# Mutations in a minibinder against a bacterial PIN domain protein

The binder covers a largely helical face of a bacterial PIN domain-containing protein, where hydrophobic side chains lie between charged rims. All structures and binding effects described here are computed, and none is a laboratory measurement.

Target: MNKPIILDTSAFISLGNIDDSNYEKARSIGKNIEEKRLNIVVPGEIFTEIINVVGRKIGHKAAILQSEKILKSESFTISETTHQIRMDALEKFTRQPKSVSYTDCIVMAFADEYETKEIFGFDGAFRKNGYVRFGIDKDKTVLPR

Starting binder: NSDNSDFLIFIMMMNAKGFTDDDVAEFFSLGDSEKRAEFIKKKMENMDPEERKKAKKILKELQ

Backbone model:
Amino acid sequence: MNKPIILDTSAFISLGNIDDSNYEKARSIGKNIEEKRLNIVVPGEIFTEIINVVGRKIGHKAAILQSEKILKSESFTISETTHQIRMDALEKFTRQPKSVSYTDCIVMAFADEYETKEIFGFDGAFRKNGYVRFGIDKDKTVLPR
Amino acid sequence: NSDNSDFLIFIMMMNAKGFTDDDVAEFFSLGDSEKRAEFIKKKMENMDPEERKKAKKILKELQ
């Protein structure tokens, strides 16, 4: 299986809070990704959000160390948001209700770019737009918007 | 594989109070997994009981 999984911030937020209703699922999914050595693509905007969260919750030194670890890691691919991806995300955004962020649309545009439907994230908008929330959605069900 | 374990330790440190920014730096300066495990054990011994429970739960999930 060569298709990557696109990381969304919601997965990281749930992993960072043991009291989050999705914490246990996020931990189980993360373990499965590790055990199967699946590829994770991290959009640049998601990388930035993750480092800012670490800085806020732990501290500046931890944020430096985390950024170094992720940027030097062979397990994560940090992918640049190109102009084409931004335009694709904009097209998706125009068709979404106001509750769906542009960042969610960036994640979906990365999924399209990498020819995968697999997203590590919990937002229902992913399923509604025909993506698979990895480890959550049991079928590859496409739901029209 | 070791990269995922390092990431999960950051998750533990975000969830359980009792780790400082300096503790994170010291943990990663240790190159040996036995020394890292001993460092965590010592920090947990000095935690409030409730925070220690959180740290133990997260560490079990790493195994």

The binder has 63 residues. Its first helix crosses target F12, L15 and I58, its second lies beside target K61 and A62, and its fourth reaches target I18, Y23 and R27. Each candidate is compared with the baseline, the best design up to that point. Mutated positions always belong to the binder.

## The first helix and its neighbors

One candidate combines L to H at position 8, F to Y at position 10, D to I at position 22 and I to F at position 58. Binder L8 grazes target R27 and E34, while F10 rests on target A62, L65 and Q66. Binder D22 pairs with target K61, and binder I58 touches target I18. Predicted affinity falls. No reliable pose emerges, and no single mutation can be blamed.

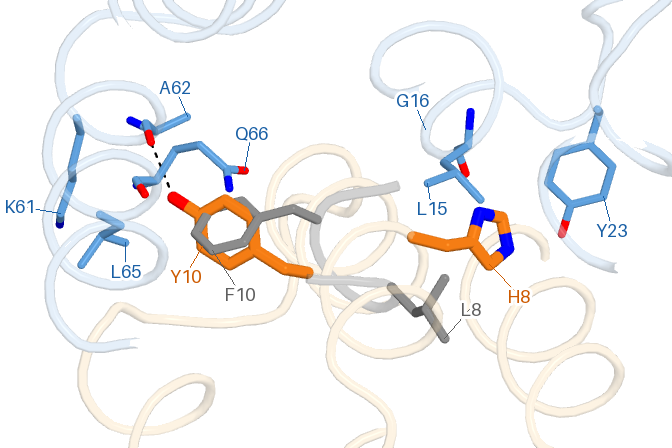
F to Y at position 10 and L to H at position 8 near target L15, Y23, A62, L65 and Q66, with old side chains gray, new ones orange and target residues blue. Here and below, any dashes link polar atoms that lie close in one sampled model; the text counts only contacts that most of the models share.

N to M at position 15 replaces an amide that hydrogen-bonds to the backbone of target L15, N17 and I18. The predicted effect is negative. The binder's placement becomes uncertain, perhaps because methionine cannot donate hydrogen bonds from its side chain.

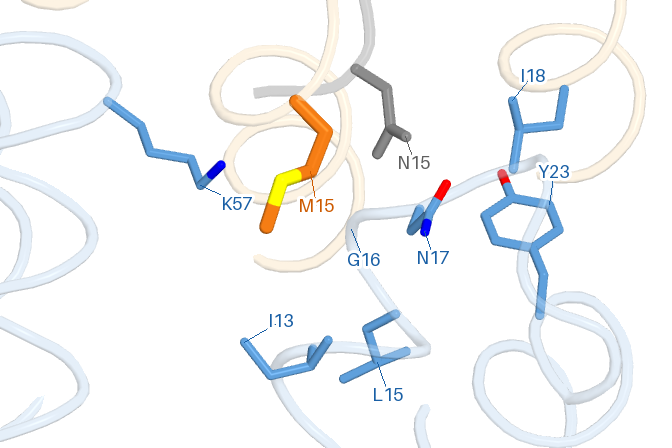
N to M at position 15 beside target L15, G16, N17 and I18.

M to Y at position 13 changes a residue that only brushes target I58. The result is a predicted loss. There is no dependable pose, and so faint an original contact does not explain why.

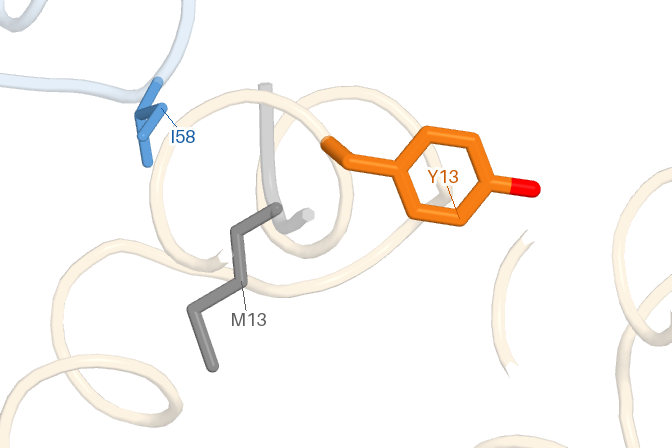
M to Y at position 13 near target I58, with the variant overlaid on the earlier pose.

F to Y at position 10, now alone, adds a hydroxyl to the ring lying on target A62, L65 and Q66. Predicted affinity falls. The pose is unresolved, but the site may lack room or a polar partner for the hydroxyl.

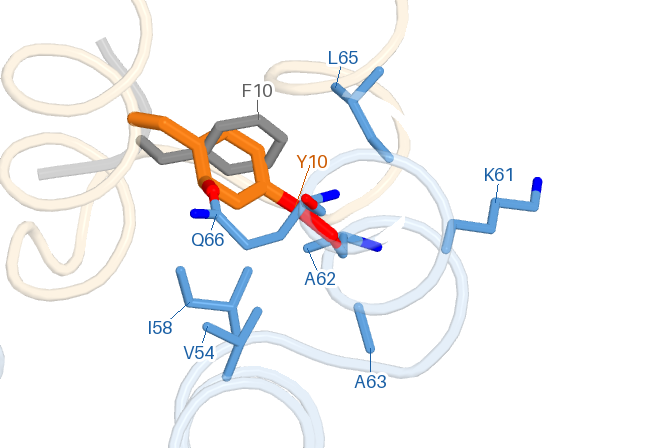
F to Y at position 10 among target V54, I58, A62, L65 and Q66.

F to L at position 10 puts a smaller hydrophobic group in place of the same ring. Predicted affinity is about level, and the baseline stays. Leucine may fit more easily than tyrosine, although this candidate also lacks a trustworthy pose.

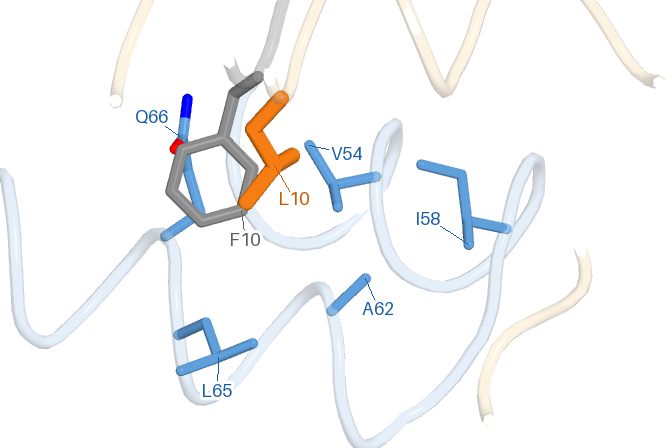
F to L at position 10 facing target A62, L65 and Q66.

## The edges of the interface

E to D at position 61 shortens a side chain that hydrogen-bonds to target Y23, pairs with target R27 and sits near the like charge of target E24. The predicted effect is neutral, so the mutation is not kept. Aspartate retains the salt bridge, and giving up the hydrogen bond may be offset by moving away from E24. Elsewhere, binder F7 reaches target F76 and binder I11 reaches target F12.

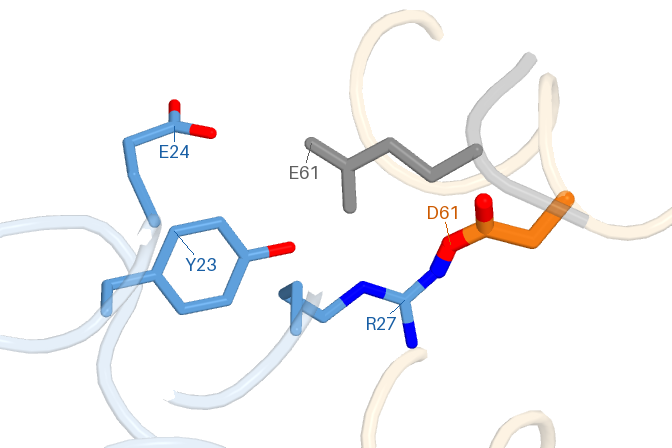
E to D at position 61 with target Y23, E24 and R27.

F to L at position 28 removes a ring that lies against target K69. A predicted loss follows. The model cannot place this binder firmly, and one possibility is that a flat ring covers the lysine's long chain better than leucine does.

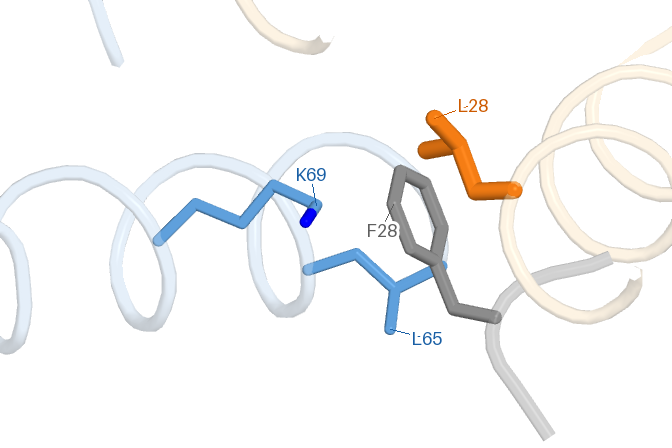
F to L at position 28 beside target L65 and K69.

D to E at position 21 lengthens a residue that touches target G59 and K61 and accepts hydrogen bonds from the backbone of target K61 and A62. The predicted effect is negative. No clear pose remains. Aspartate is well suited to capping the start of a helix, and the more flexible glutamate may pay more to hold the same position.

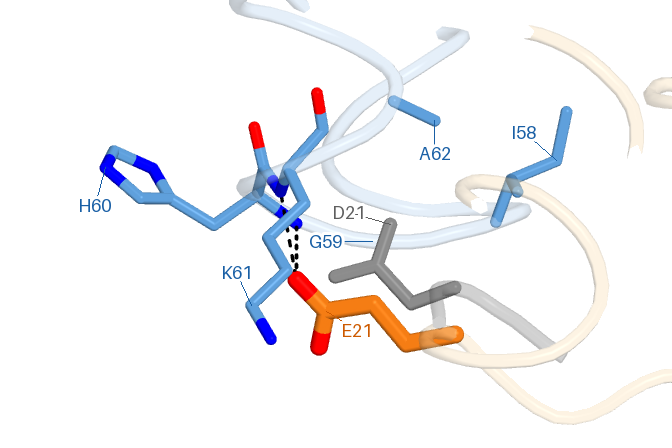
D to E at position 21 by target G59, H60, K61 and A62.

L to I at position 62 alters a residue at the very fringe of target R27. Predicted affinity hardly moves, and the baseline is retained. Isoleucine makes no persistent target contact, which suggests that this position contributes little.

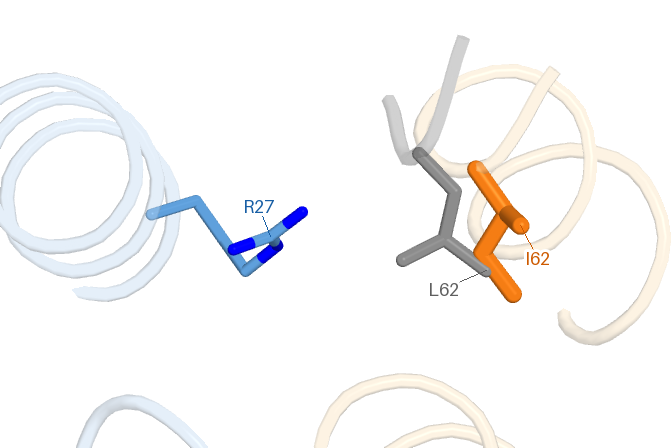
L to I at position 62 near target R27.

D to M at position 22 takes away the acid that forms a salt bridge with target K61. Predicted affinity falls. The pose is in doubt, and the missing charge pair is a plausible cause.

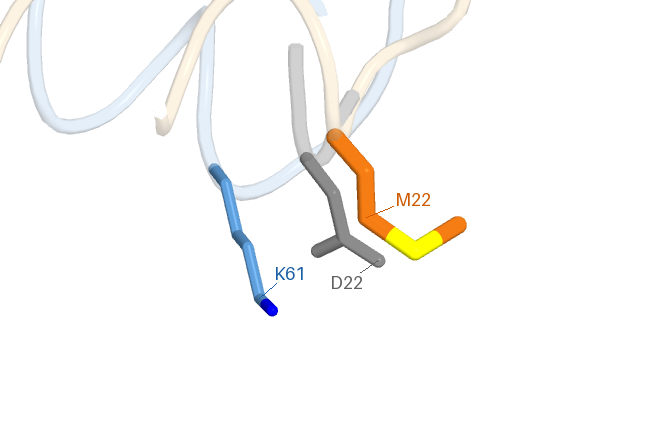
D to M at position 22 near target K61, with the variant superimposed on the earlier pose.

## The hydrophobic center and its borders

I to A at position 11 trims a branched side chain resting on target L15. The predicted gain is large, and this candidate becomes the baseline. Alanine touches both target F12 and L15, and binder F7 now reaches target I50, I70 and F76. The smaller residue probably lets the helix settle closer, burying F7 more fully. That appears to outweigh the loss of hydrogen bonds from binder N15 to the backbone of target L15 and N17.

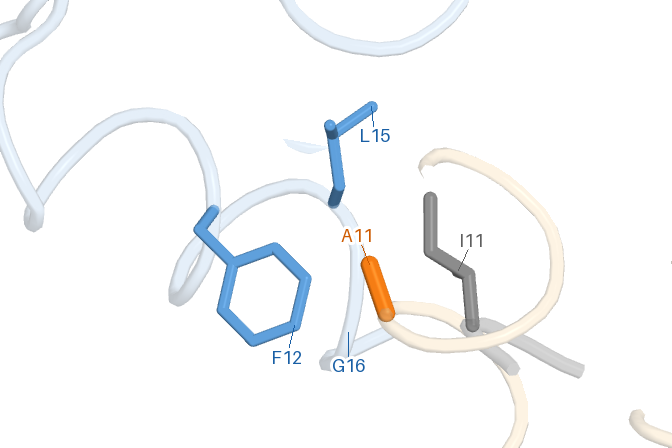
I to A at position 11 against target F12, L15 and G16.

V to M at position 24 lengthens a residue that sits against target I58 and A62 in this baseline. Predicted affinity falls sharply. No credible pose is found, possibly because the space between the helices is too tight for methionine.

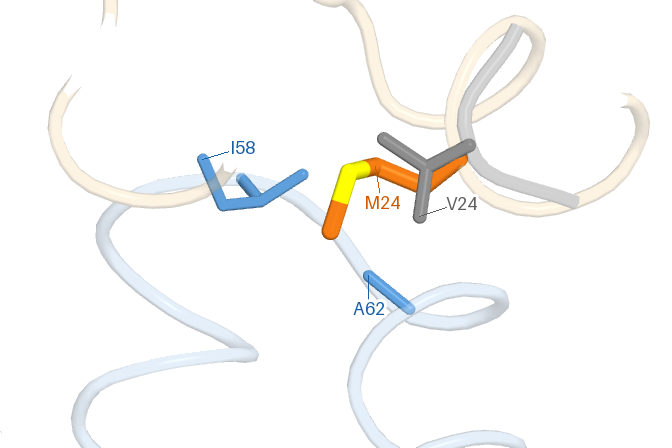
V to M at position 24 next to target I58 and A62.

L to R at position 8 puts a charge on a side chain that now leans on target L15. The predicted effect is positive, and the mutation joins A11 in the baseline. Arginine keeps the L15 contact, extends to target G30 and K31, and forms a salt bridge with target E34. Its hydrocarbon stem and charged tip seem to suit this border between nonpolar and acidic surface. Binder M14 loses contact with target I13, and binder E61 loses a salt bridge with target K31.

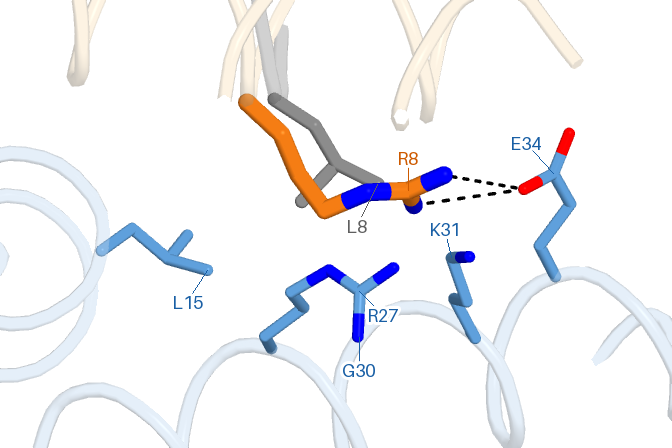
L to R at position 8 with target L15, G30, K31 and E34.

F to W at position 10 enlarges a ring now surrounded by target F12, A62, L65, Q66 and K69. This brings a predicted loss. Tryptophan keeps these contacts except K69, while binder D3, V24 and A25 lose target S73, A62 and K61, respectively. The bulk may push neighboring residues away, consistent with tyrosine faring worse than leucine here.

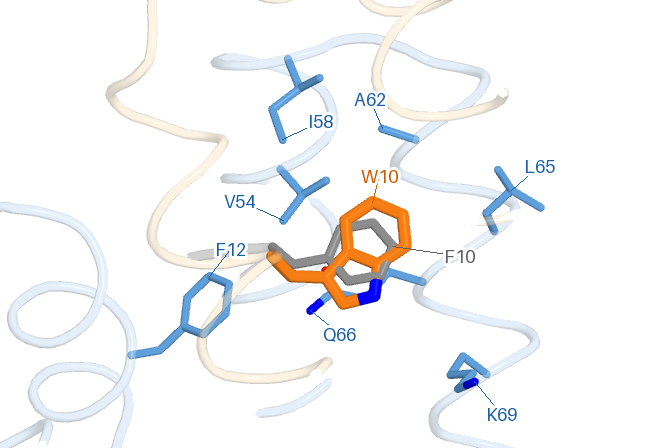
F to W at position 10 among target F12, A62, L65, Q66 and K69.

## Contacts across the binding face

Another candidate carries N to I at position 4, F to M at position 10, M to N at position 13 and K to A at position 57. Binder N4 touches target E34, F10 occupies the site just described, and M13 skims target I58. Binder K57 lies on target I18 and Y23 and pairs with target E24. The predicted effect is strongly negative. The binder shifts, bringing I4 onto target V53 and M10 faintly against target I18, while N13 and A57 have no lasting target contact. Displacement from the original site probably matters, but its cause cannot be isolated.

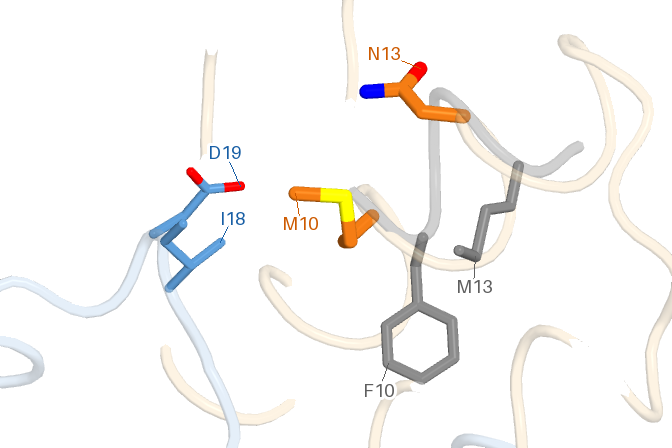
F to M at position 10 and M to N at position 13 near target I18 and D19, with the old binder overlaid on the new pose.

R to L at position 8 is paired with F to I at position 10, M to L at position 12 and M to F at position 14. Binder R8 holds the salt bridge to target E34, F10 covers target A62 and L65, and M12 touches target Y23. Binder M14 nestles among target F12, V53, V54, K57 and I58. A large predicted loss results. The pose is unreliable. Reverting R8 likely contributes, and a rigid ring at position 14 may crowd the center, though the effects are not separable.

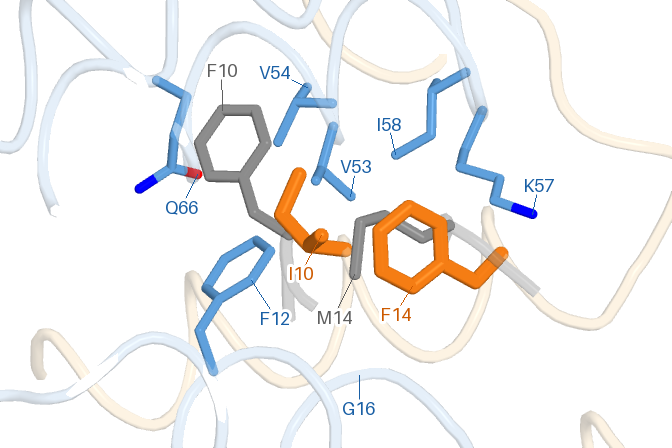
M to F at position 14 and F to I at position 10 near target F12, V53, V54, K57, I58 and Q66.

N to V at position 4 comes with F to M at position 7, D to E at position 21 and A to L at position 25. Binder N4 touches target E34, and F7 is enclosed by target L7, F12, L15, I50, I70 and F76. Binder D21 bonds to the backbone of target H60, K61 and A62, and A25 touches target K61. Predicted affinity falls. Binder V4 adds target G30, L25 adds target L65, and E21 preserves the backbone bonds, so glutamate can reach them. However, binder M7 retains only target F12 and F76, and binder D22 loses its salt bridge. Either change could contribute, but neither is tested separately here.

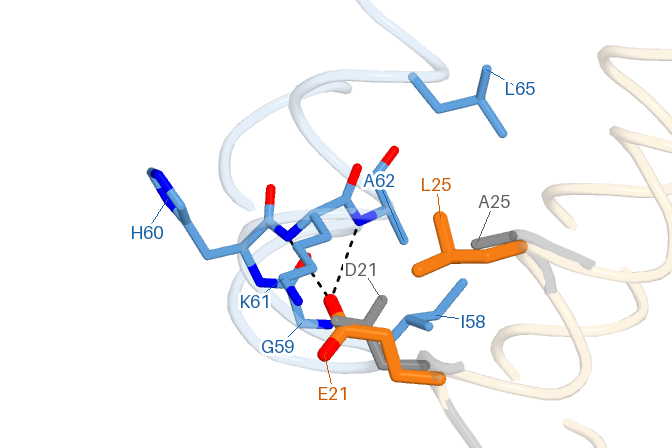
D to E at position 21 and A to L at position 25 beside target H60, K61, A62 and L65.

A further candidate has S to K at position 5, M to F at position 13, K to R at position 53 and K to A at position 57. Binder S5 and M13 lightly touch target E34 and I58, respectively. Binder K53 rests on target I18, and binder K57 contacts target I18, Y23 and E24. Predicted affinity rises, and all four mutations enter the baseline. Binder F13 sits more fully on target I58, and R53 adds a salt bridge to target D19. Binder K5 remains marginal, and A57 gives up the pairing with target E24. The new ring contact and charge pair may both help, but the credit cannot be divided.

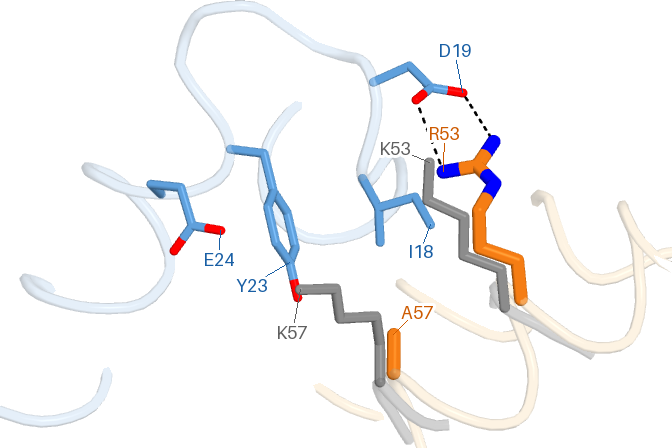
K to A at position 57 and K to R at position 53 with target I18, D19, Y23 and E24.

A to E at position 57 extends a residue that now scarcely reaches target I18 and Y23. Predicted affinity is essentially unchanged, and alanine stays. Glutamate lies against both, hydrogen-bonds to Y23 and pairs with target R27. These additions may be canceled by repulsion from target E24 and by lost contacts between binder M14 and target V54 and between binder E61 and target R27.

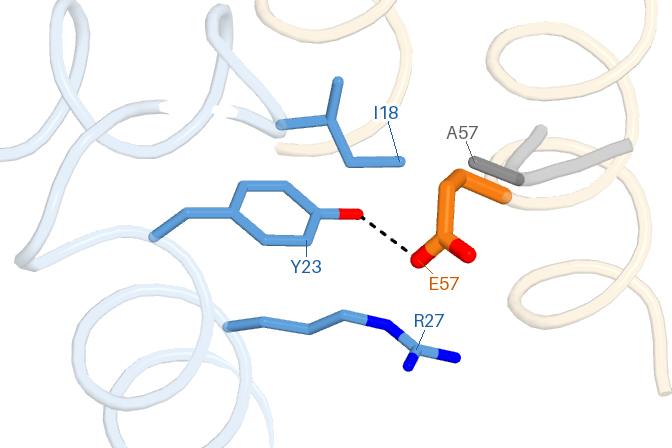
A to E at position 57 with target I18, Y23 and R27.

## What the target favors

The best design carries K5, R8, A11, F13, R53 and A57. It shows a large predicted gain over the start, with a confidently modeled interface.

Final binder: NSDNKDFRIFAMFMNAKGFTDDDVAEFFSLGDSEKRAEFIKKKMENMDPEERRKAKAILKELQ

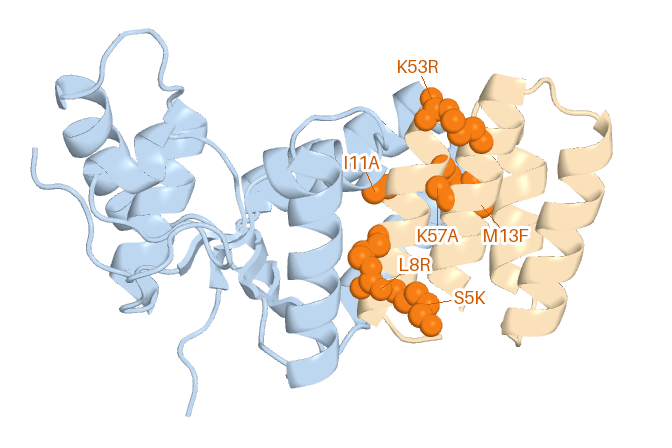
The final complex, with the target pale blue, the binder pale orange and side chains that differ from the start as orange spheres.

The predictions favor a close-fitting hydrophobic center. Alanine at binder position 11 appears to let F7 sink toward target I50, I70 and F76, while binder F10 and M14 cover the surface around target F12. Position 24 favors compact valine over methionine, and position 28 favors a ring against target K69.

Around that center, the predictions favor arginine at binder position 8 for target E34, aspartate at 21 for the backbone of target H60 to A62, and aspartate at 22 for target K61. Binder N15 keeps a backbone hydrogen bond to target G16, and either acid serves at position 61 opposite target R27. Binder F13 and R53 are supported only as part of a combination.

The substitutions to avoid, by these predictions, are tyrosine or tryptophan at position 10, tyrosine at 13, glutamate at 21, leucine at 28, and methionine at 15, 22 or 24. Extra contacts alone need not raise predicted affinity, particularly when they bring like charges together.